The target is a DUF1810 domain-containing protein.

Target sequence: MDDPFDLERFVQAQAGAYDRALAELRAGEKRSHWMWFVFPQVAGLGSSTMAQRYAISGLSEARAYLAHPVLGPRLRACVDAILDIEGRSAHEVFGAPDDLKLRSSLTLFAQASDEPRFTAALARYFGGEEDPRTLARLRDA

Starting antibody Fv, numbered sequentially along each chain: VH: QITLKESGPTLVKPTQTLTLTCTVSGFSLTSYNVHWIRQPPGKALEWLGVILIDGKTKYNAAFMSRLTITKDNSKNQVVLTMNNMDPVDTATYYCARPGKYIGAFAYWGQGTLVTVSS VL: DIQMTQSPSSLSASVGDRVTITCKASQDIMIFLAWYQQKPGKAPKLLIYDASNRHTGVPDRFSGSGYGTDFTFTISSLQPEDIATYFCQQNLSDAFTFGQGTKLEIK

In silico complex, binder last:
């Protein structure tokens, strides 16, 4: 139907990459290039072409992402996968700088939803500390 | 209505510094990265570098010792500076911008041929 | 850097022919490949992005396919105005790299 945020860009990027991304997360180690469109972050944090292309414009887009019949379930499955990892830090799973992108993404979706999985993942990997740059961007929007 | 236009000298002597200006219209430099790309006559395109919305830069490793990209957001200008020019640097120089949700270069300037010779 | 290798380097075909050009990436770039047309003395024109999506205003005779490392660009029925050099570009990595080009001529 209507796609006012062009969420289709995420569906297309994930079509060949999602199964691999989920498998890597379940194995506890990110090995390929999918961070920008599997754990997207708010606009203004990343400045590369890929980061800008897959940036989330604000809370309205984040809520639409979570409500999307393909993207919402996929994000939830990926967050549940990292919650199931034992004995590894975000840095050990994602490496730098993707560990910081994870914090930013979890912060965004924790602000867009009351679902406990996002705050649980922030607690598990980041001591419950939200990303202040994400919070600042969402206030300015 | 989105446009990019390169301006600057068309002839430079070896060892001199090249300065090219890309003037943009129809979009803000605070919202889009701008890239520099060159094409030697009859050869492939070479990506030179990018200036990001926050003002940080990334450069092709082959050129990074000689290359500086700056911008002035209020003047809609992106400036390429390349030191120690050599005849092998003779090329058409383009500035370009990606499409909003397209990772490829949807918008290009017309290009400016820069000849490096004595 | 991710190297892009095109084949063939040049080709000659008749109006109405089907033309195929290939591009190979030195590592997995998923869908993040673009195809450009460049006419003599002109800036490149984007035709295809994300391996298979036609850019706005691009005629249906132009198409692309592929995933990972092997990509194909096709003109289904060559027209006289299609004389140009065609090249691919990866945009997975910001050190963007281009194929060397395929010069297409009409017999």
């Amino acid at each position: 139907m209507d796609d006012p945020f062009d969420l289709e860009r995420f569906v297309q990027a994930q079509a060949g990459a999602y199964d691999r991304a989920l498998a890597e997360l379940r194995a506890g180690e990110k090995r390929s290039h999918w961070m920008w469109f599997v754990f997207p972050q708010v606009a203004g944090l990343g400045s590369s072409t890929m980061a800008q292309r897959y940036a989330i414009s604000g809370l309205s887009e984040a809520r639409a992402y979570l409500a999307h019949p393909v993207l919402g379930p996929r994000l939830r499955a990926c967050v549940d996968a990292i919650l199931d990892i034992e004995g590894r830090s975000a840095h050990e799973v994602f490496g730098a700088p993707d560990d910081l992108k994870l914090r930013s993404s979890l912060t965004l979706f924790a602000q867009a939803s009351d679902e406990p999985r996002f705050t649980a993942a922030l607690a598990r990997y980041f001591g419950g500390e939200e990303d202040p740059r994400t919070l600042a961007r969402l206030r300015d929007a | 209505q989105i446009t990019l236009k390169e301006s600057g000298p068309t002839l430079v002597k070896p060892t001199q510094t090249l300065t090219l200006t890309c003037t943009v219209s129809g979009f803000s430099l605070t919202s889009y990265n701008v890239h520099w790309i060159r094409q030697p006559p009859g050869k492939a395109l070479e990506w030179l570098g990018v200036i990001l919305i926050d003002g940080k830069t990334k450069y092709n490793a082959a050129f990074m010792s000689r290359l500086t990209i700056t911008k002035d957001n209020s003047k809609n200008q992106v400036v390429l500076t390349m030191n120690n020019m050599d005849p092998v640097d003779t090329a058409t120089y383009y500035c370009a911008r990606p499409g909003k949700y397209i990772g490829a270069f949807a918008y290009w300037g017309q290009g400016t041929l820069v000849t490096v010779s004595s | 850097d991710i190297q892009m290798t095109q084949s063939p380097s040049s080709l000659s075909a008749s109006v109405g022919d089907r033309v195929t050009i290939t591009c190979k990436a030195s590592q997995d770039i998923m869908i993040f490949l673009a195809w450009y047309q460049q006419k003599p003395g002109k800036a490149p024109k984007l035709l295809i992005y994300d391996a298979s999506n036609r850019h706005t205003g691009v005629p249906d005779r132009f198409s692309g396919s592929g995933y990972g490392t092997d990509f194909t660009f096709t003109i289904s029925s060559l027209q006289p105005e299609d004389i140009a050099t065609y090249f691919c570009q990866q945009n997975l990595s910001d050190a963007f790299t281009f194929g060397q080009g395929t010069k297409l001529e009409i017999k």

All structures and outcomes described here were predicted by computation, and none was measured in an experiment.

## Heavy Leu52→Tyr

The heavy Leu52→Tyr variant, in CDR-H2, ranked far higher than the start and became the running best. Leucine had rested against target Ser47, while tyrosine reached both Ser47 and Ser48. Elsewhere, heavy Asp54 gained a hydrogen bond to target Ser47, and light Asp94 came into contact with target Thr49. The broad aromatic ring may have seated this target loop better against both chains.

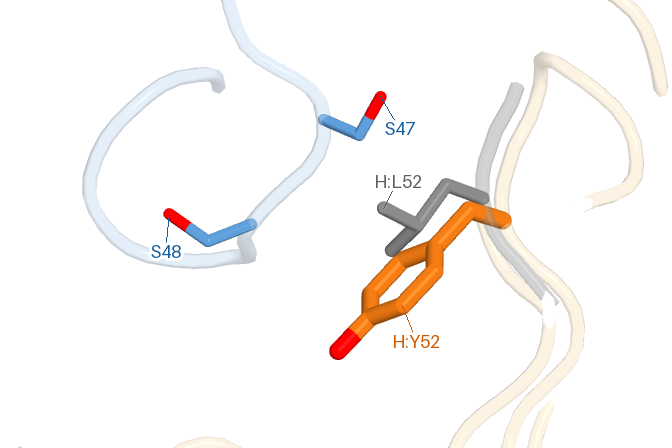
Heavy Leu52→Tyr, with the old side chain in gray, the new one in orange, and target Ser47 and Ser48 in blue. In every panel, a dashed line is a polar contact in that particular model; the text counts only contacts that most of the models share.

## Light Ile31→Val

With light Ile31→Val in CDR-L1, the design ranked lower, so isoleucine stayed. It had grazed Gln12 and Ala13 on a target helix, whereas valine, one carbon smaller, made no consistent contact. Even that marginal reach seems to have been useful.

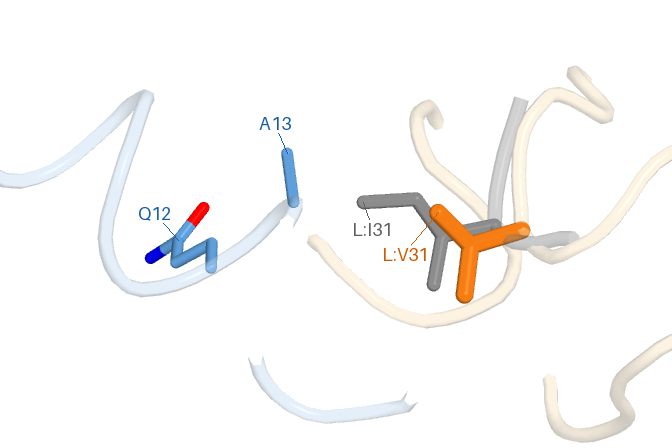
Light Ile31→Val beside target Gln12 and Ala13.

## Heavy Pro98→Val

Heavy Pro98→Val, in CDR-H3, ranked higher and was carried forward. In the running best, proline had only brushed target Thr49, but valine settled against it. Its branched, nonpolar side chain plausibly suited the threonine's methyl group, although releasing proline's constraint on the backbone could also have helped.

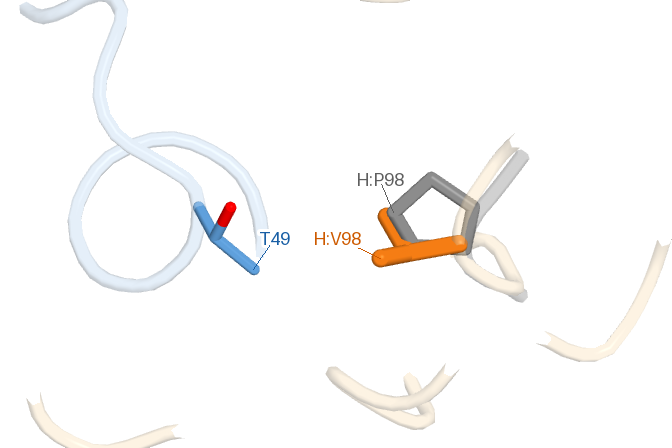
Heavy Pro98→Val beside target Thr49.

## Heavy Phe105→Leu

The ranking hardly moved with heavy Phe105→Leu in CDR-H3, and the mutation was not kept. Neither residue engaged the target consistently. Light Phe96 lost its contact with target Thr49, which suggests that this particular contact was dispensable here.

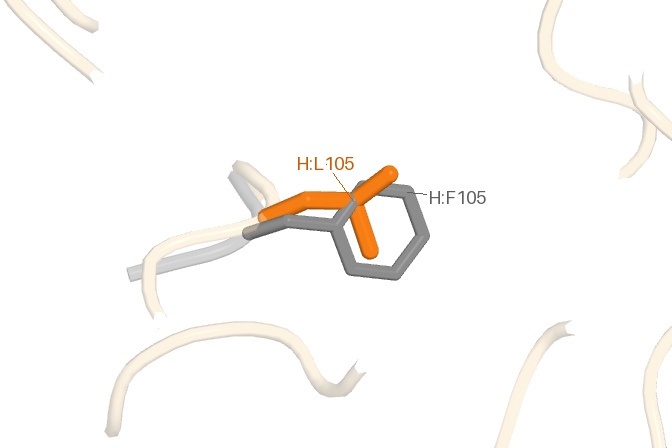
Heavy Phe105→Leu, with no target residue near enough to be drawn.

## Light Asp94→Thr

Light Asp94→Thr, in CDR-L3, ranked far lower and was discarded. Aspartate had lain against target Ser48 and Thr49, hydrogen bonding to both the backbone and the side chain of Thr49. The variant could not be placed reliably on the target, so its contacts are unknown. Threonine's shorter, neutral side chain probably could not replace the carboxylate as a hydrogen bond acceptor.

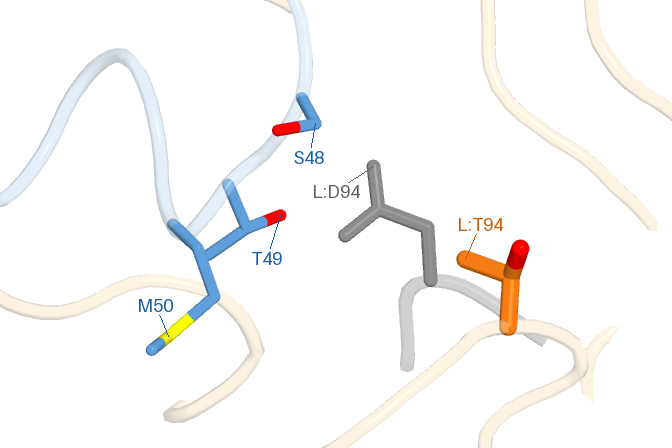
Light Asp94→Thr laid onto the earlier design's pose, with target Ser48, Thr49 and Met50.

## Heavy Tyr52→Leu

Restoring the original CDR-H2 residue through heavy Tyr52→Leu gave a variant that ranked lower, and tyrosine remained. In this comparison both residues lay against target Ser47 alone, so their contact partners do not explain the difference. The ring may simply have covered the serine more fully.

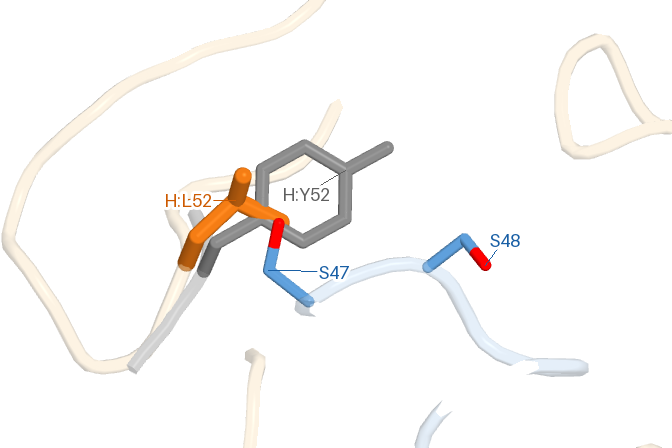
Heavy Tyr52→Leu beside target Ser47 and Ser48.

## Light Asn91→Leu

The variant carrying light Asn91→Leu in CDR-L3 ranked higher and took over as the running best. Asparagine and leucine each made only glancing contact with target Met50, so no new interaction accounts for the gain. One possibility is that a nonpolar side chain suited the surroundings of methionine better than an amide, which needs hydrogen bonding partners when shielded from water.

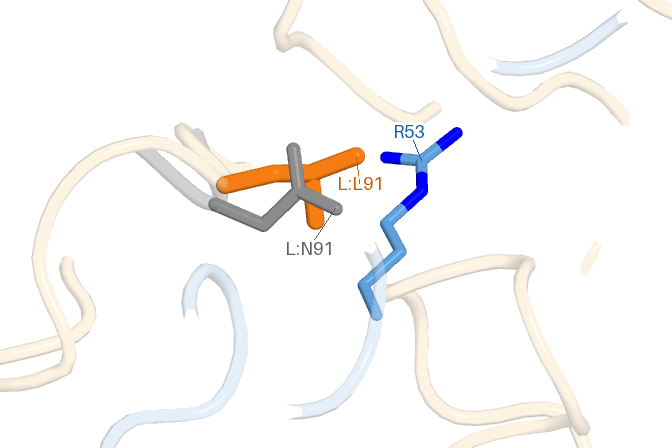
Light Asn91→Leu, shown with target Arg53.

## Light Leu92→Ile

Light Leu92→Ile, also in CDR-L3, ranked about level with the running best and was not adopted. Both isomers leaned on target Trp36. The broad tryptophan ring apparently accepted either branching pattern.

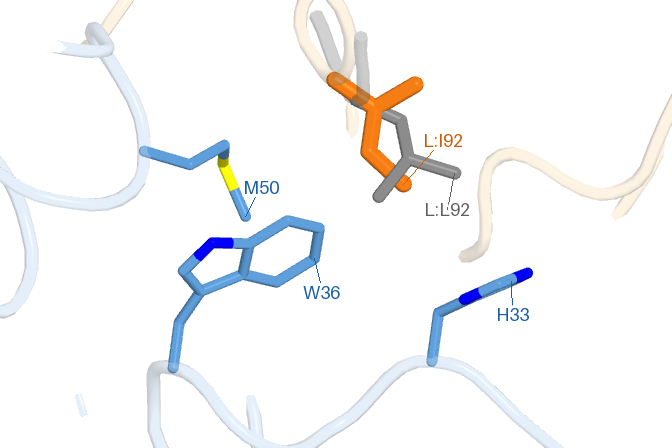
Light Leu92→Ile with target His33, Trp36 and Met50.

## Heavy Gly103→Phe

In CDR-H3, heavy Gly103→Phe ranked far lower, and glycine was retained. Glycine had just skimmed target Thr49 and Arg53. Phenylalanine pressed against both, and heavy Tyr52 gained contact with target Ser48. However, heavy Tyr101 and Ile102 lost their backbone hydrogen bonds to target Arg53, and heavy Tyr101 also lost contact with target Arg9. The bulky ring probably displaced the loop, trading well-aligned polar interactions for less useful packing.

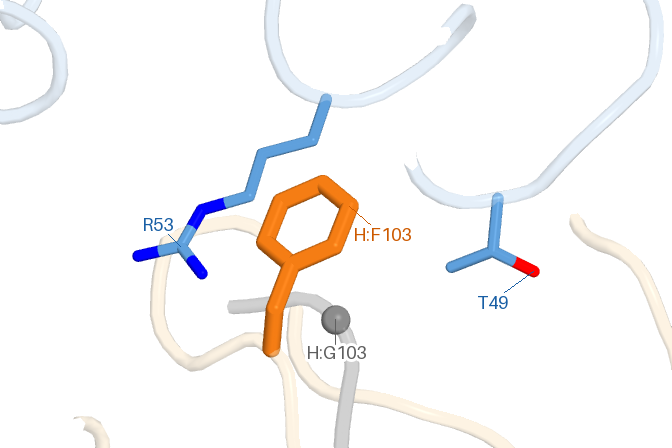
Heavy Gly103→Phe with target Thr49 and Arg53.

## Heavy Ile102→Leu

Heavy Ile102→Leu in CDR-H3 made little difference to the ranking, and the running best stood. Either residue hydrogen bonded to target Arg53 through its own backbone, an interaction that can survive a change of side chain as long as the loop holds its shape.

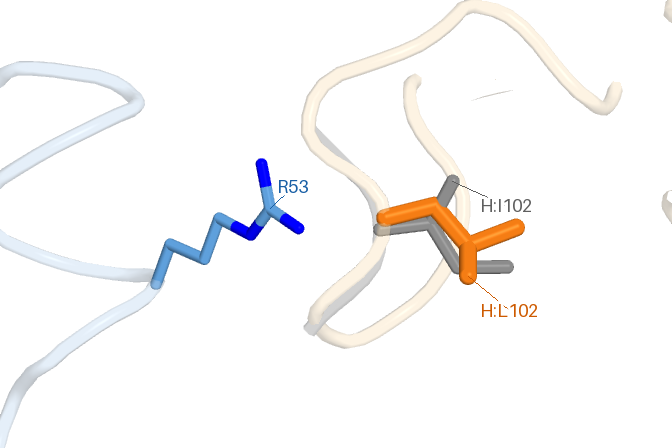
Heavy Ile102→Leu beside target Arg53.

## Light Ala95→Glu

The light Ala95→Glu variant, in CDR-L3, ranked about the same and was set aside. Neither alanine nor glutamate had a lasting contact with the target, which likely explains why the extra length and negative charge were tolerated right next to light Asp94.

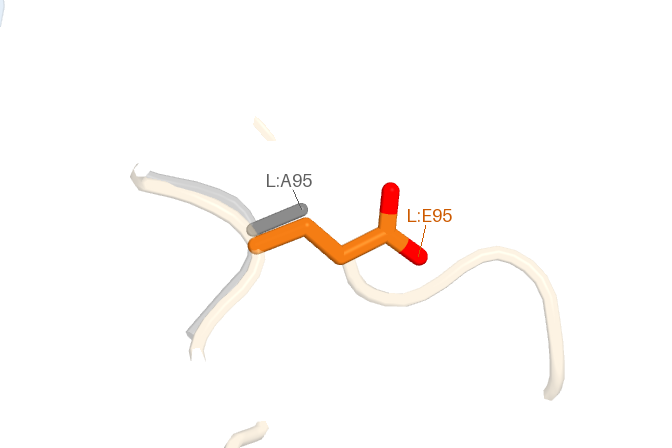
Light Ala95→Glu, with no target residue close enough to appear.

## Heavy Tyr52→Leu alongside light Leu91

Heavy Tyr52→Leu, now in a design containing light Leu91, ranked lower, so tyrosine again stayed. Tyrosine had sat against target Ser47, while leucine scarcely reached it. This fits the idea that the larger ring covered the loop better, a preference that held in every background tried.

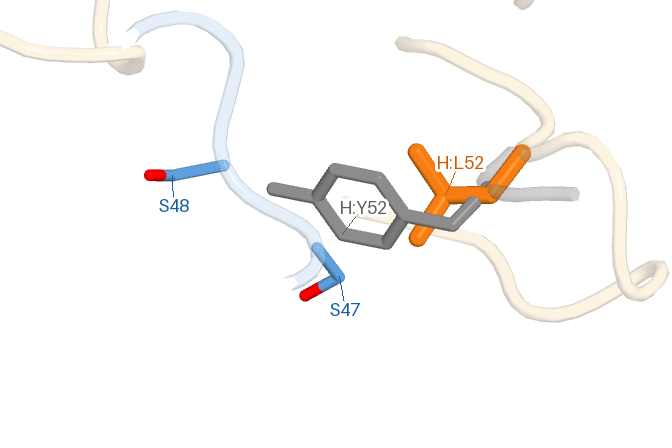
Heavy Tyr52→Leu with target Ser47 and Ser48.

## Heavy Ile102→Gln

With heavy Ile102→Gln, the ranking was essentially unchanged, and isoleucine was kept. The backbone hydrogen bond to target Arg53 persisted. Since polar glutamine served about as well as isoleucine or leucine, this CDR-H3 position appears to have contributed mainly through its backbone.

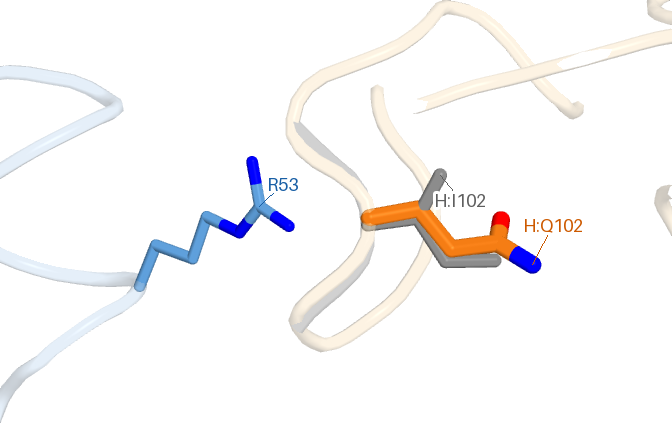
Heavy Ile102→Gln beside target Arg53.

## Light Asp50→Tyr

Light Asp50→Tyr, in CDR-L2, ranked far lower and was dropped. Aspartate had formed a salt bridge with target Arg53, whereas tyrosine merely lay against it. Heavy Ile102 also lost its backbone hydrogen bond to that arginine, while light Ile31 gained contact with target Gln12. The likely cost was the loss of charge pairing, together with a disturbance of the arginine's other interactions.

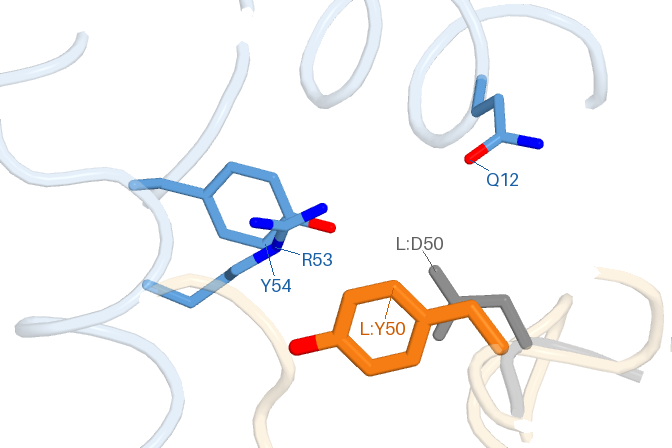
Light Asp50→Tyr with target Gln12, Arg53 and Tyr54.

## Heavy Asp54→Glu

Heavy Asp54→Glu in CDR-H2 ranked roughly on a par with the running best and was not carried forward. Aspartate had been only faintly in touch with target Ser47, and the longer glutamate formed a hydrogen bond to it. Competition from water, or the cost of ordering a flexible side chain, may have offset that bond.

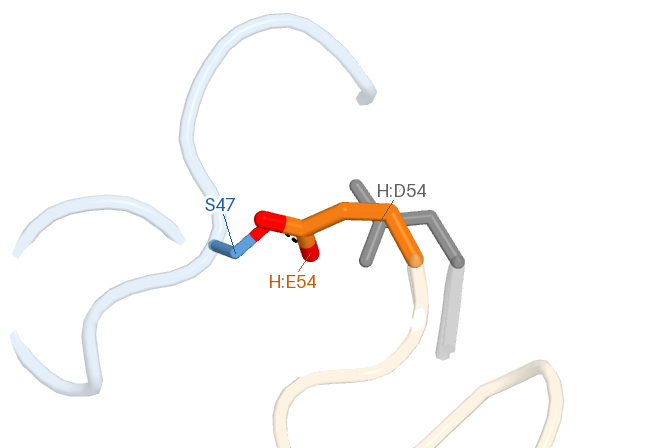
Heavy Asp54→Glu beside target Ser47.

## Light Asp94→Gly

The design with light Asp94→Gly in CDR-L3 ranked far lower, leaving aspartate in place. Glycine removed the side chain that had met target Ser48 and hydrogen bonded to Thr49, and no trustworthy arrangement of the complex emerged. Added flexibility may have contributed, but the similar result with threonine points to the missing carboxylate as the shared cause.

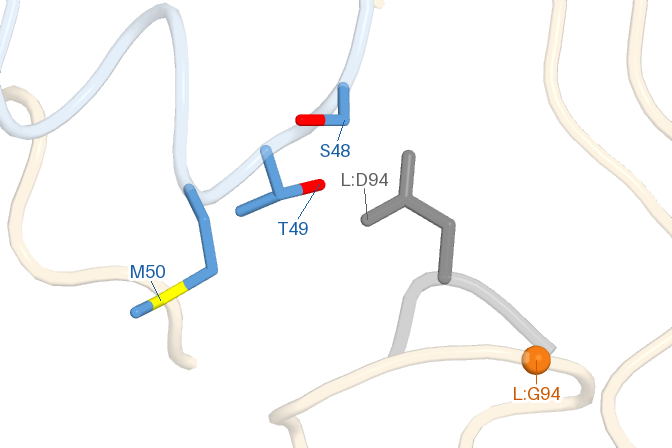
Light Asp94→Gly laid onto the earlier design's pose, with target Ser48, Thr49 and Met50.

## The resulting design

The best design overall carried heavy Leu52→Tyr, heavy Pro98→Val and light Asn91→Leu. It ranked far higher than the start, and its interface was predicted with confidence.

Final sequence: VH: QITLKESGPTLVKPTQTLTLTCTVSGFSLTSYNVHWIRQPPGKALEWLGVIYIDGKTKYNAAFMSRLTITKDNSKNQVVLTMNNMDPVDTATYYCARVGKYIGAFAYWGQGTLVTVSS VL: DIQMTQSPSSLSASVGDRVTITCKASQDIMIFLAWYQQKPGKAPKLLIYDASNRHTGVPDRFSGSGYGTDFTFTISSLQPEDIATYFCQQLLSDAFTFGQGTKLEIK

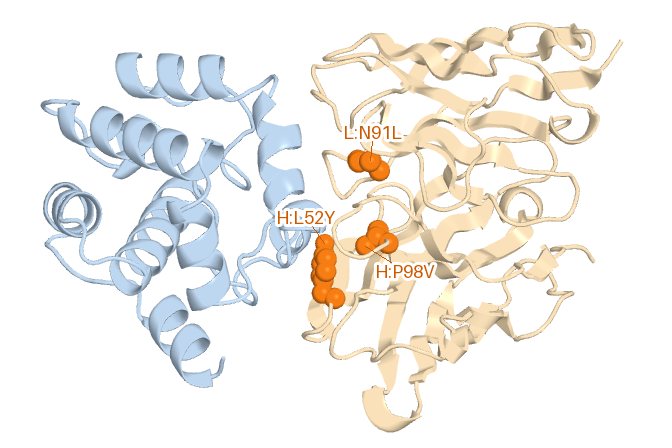
The final complex, with the target in pale blue, the binder in pale orange, and side chains that differ from the start as orange spheres.

## What the target wants from a binder

The predictions favored precise polar partners at target Thr49 and Arg53. Target Thr49 called for the hydrogen bonding carboxylate of light Asp94. Target Arg53 called for the negative charge of light Asp50 and the backbone of heavy Tyr101 and Ile102, with heavy Gly103 apparently leaving room for that arrangement.

Around these anchors, the favored side chains were an aromatic tyrosine at heavy 52 against target Ser47, valine at heavy 98 against target Thr49, nonpolar leucine at light 91 near target Met50, and isoleucine at light 31 near target Gln12 and Ala13. Light 92 accepted either leucine or isoleucine against target Trp36, and heavy 54, 102 and 105 and light 95 tolerated the mutations tried.

Other modelled contacts went untested. They included light Met30 and Phe32 on the largely aromatic patch around target Phe37, the salt bridge from light Asp28 to target Arg20, and hydrogen bonds from heavy Asn33, light Asn53 and light Tyr67.

The predictions argued most strongly against giving up the carboxylate at light 50 or light 94, or adding bulk at heavy 103. Extra packing was not favored when it came at the expense of the polar contacts around target Arg53.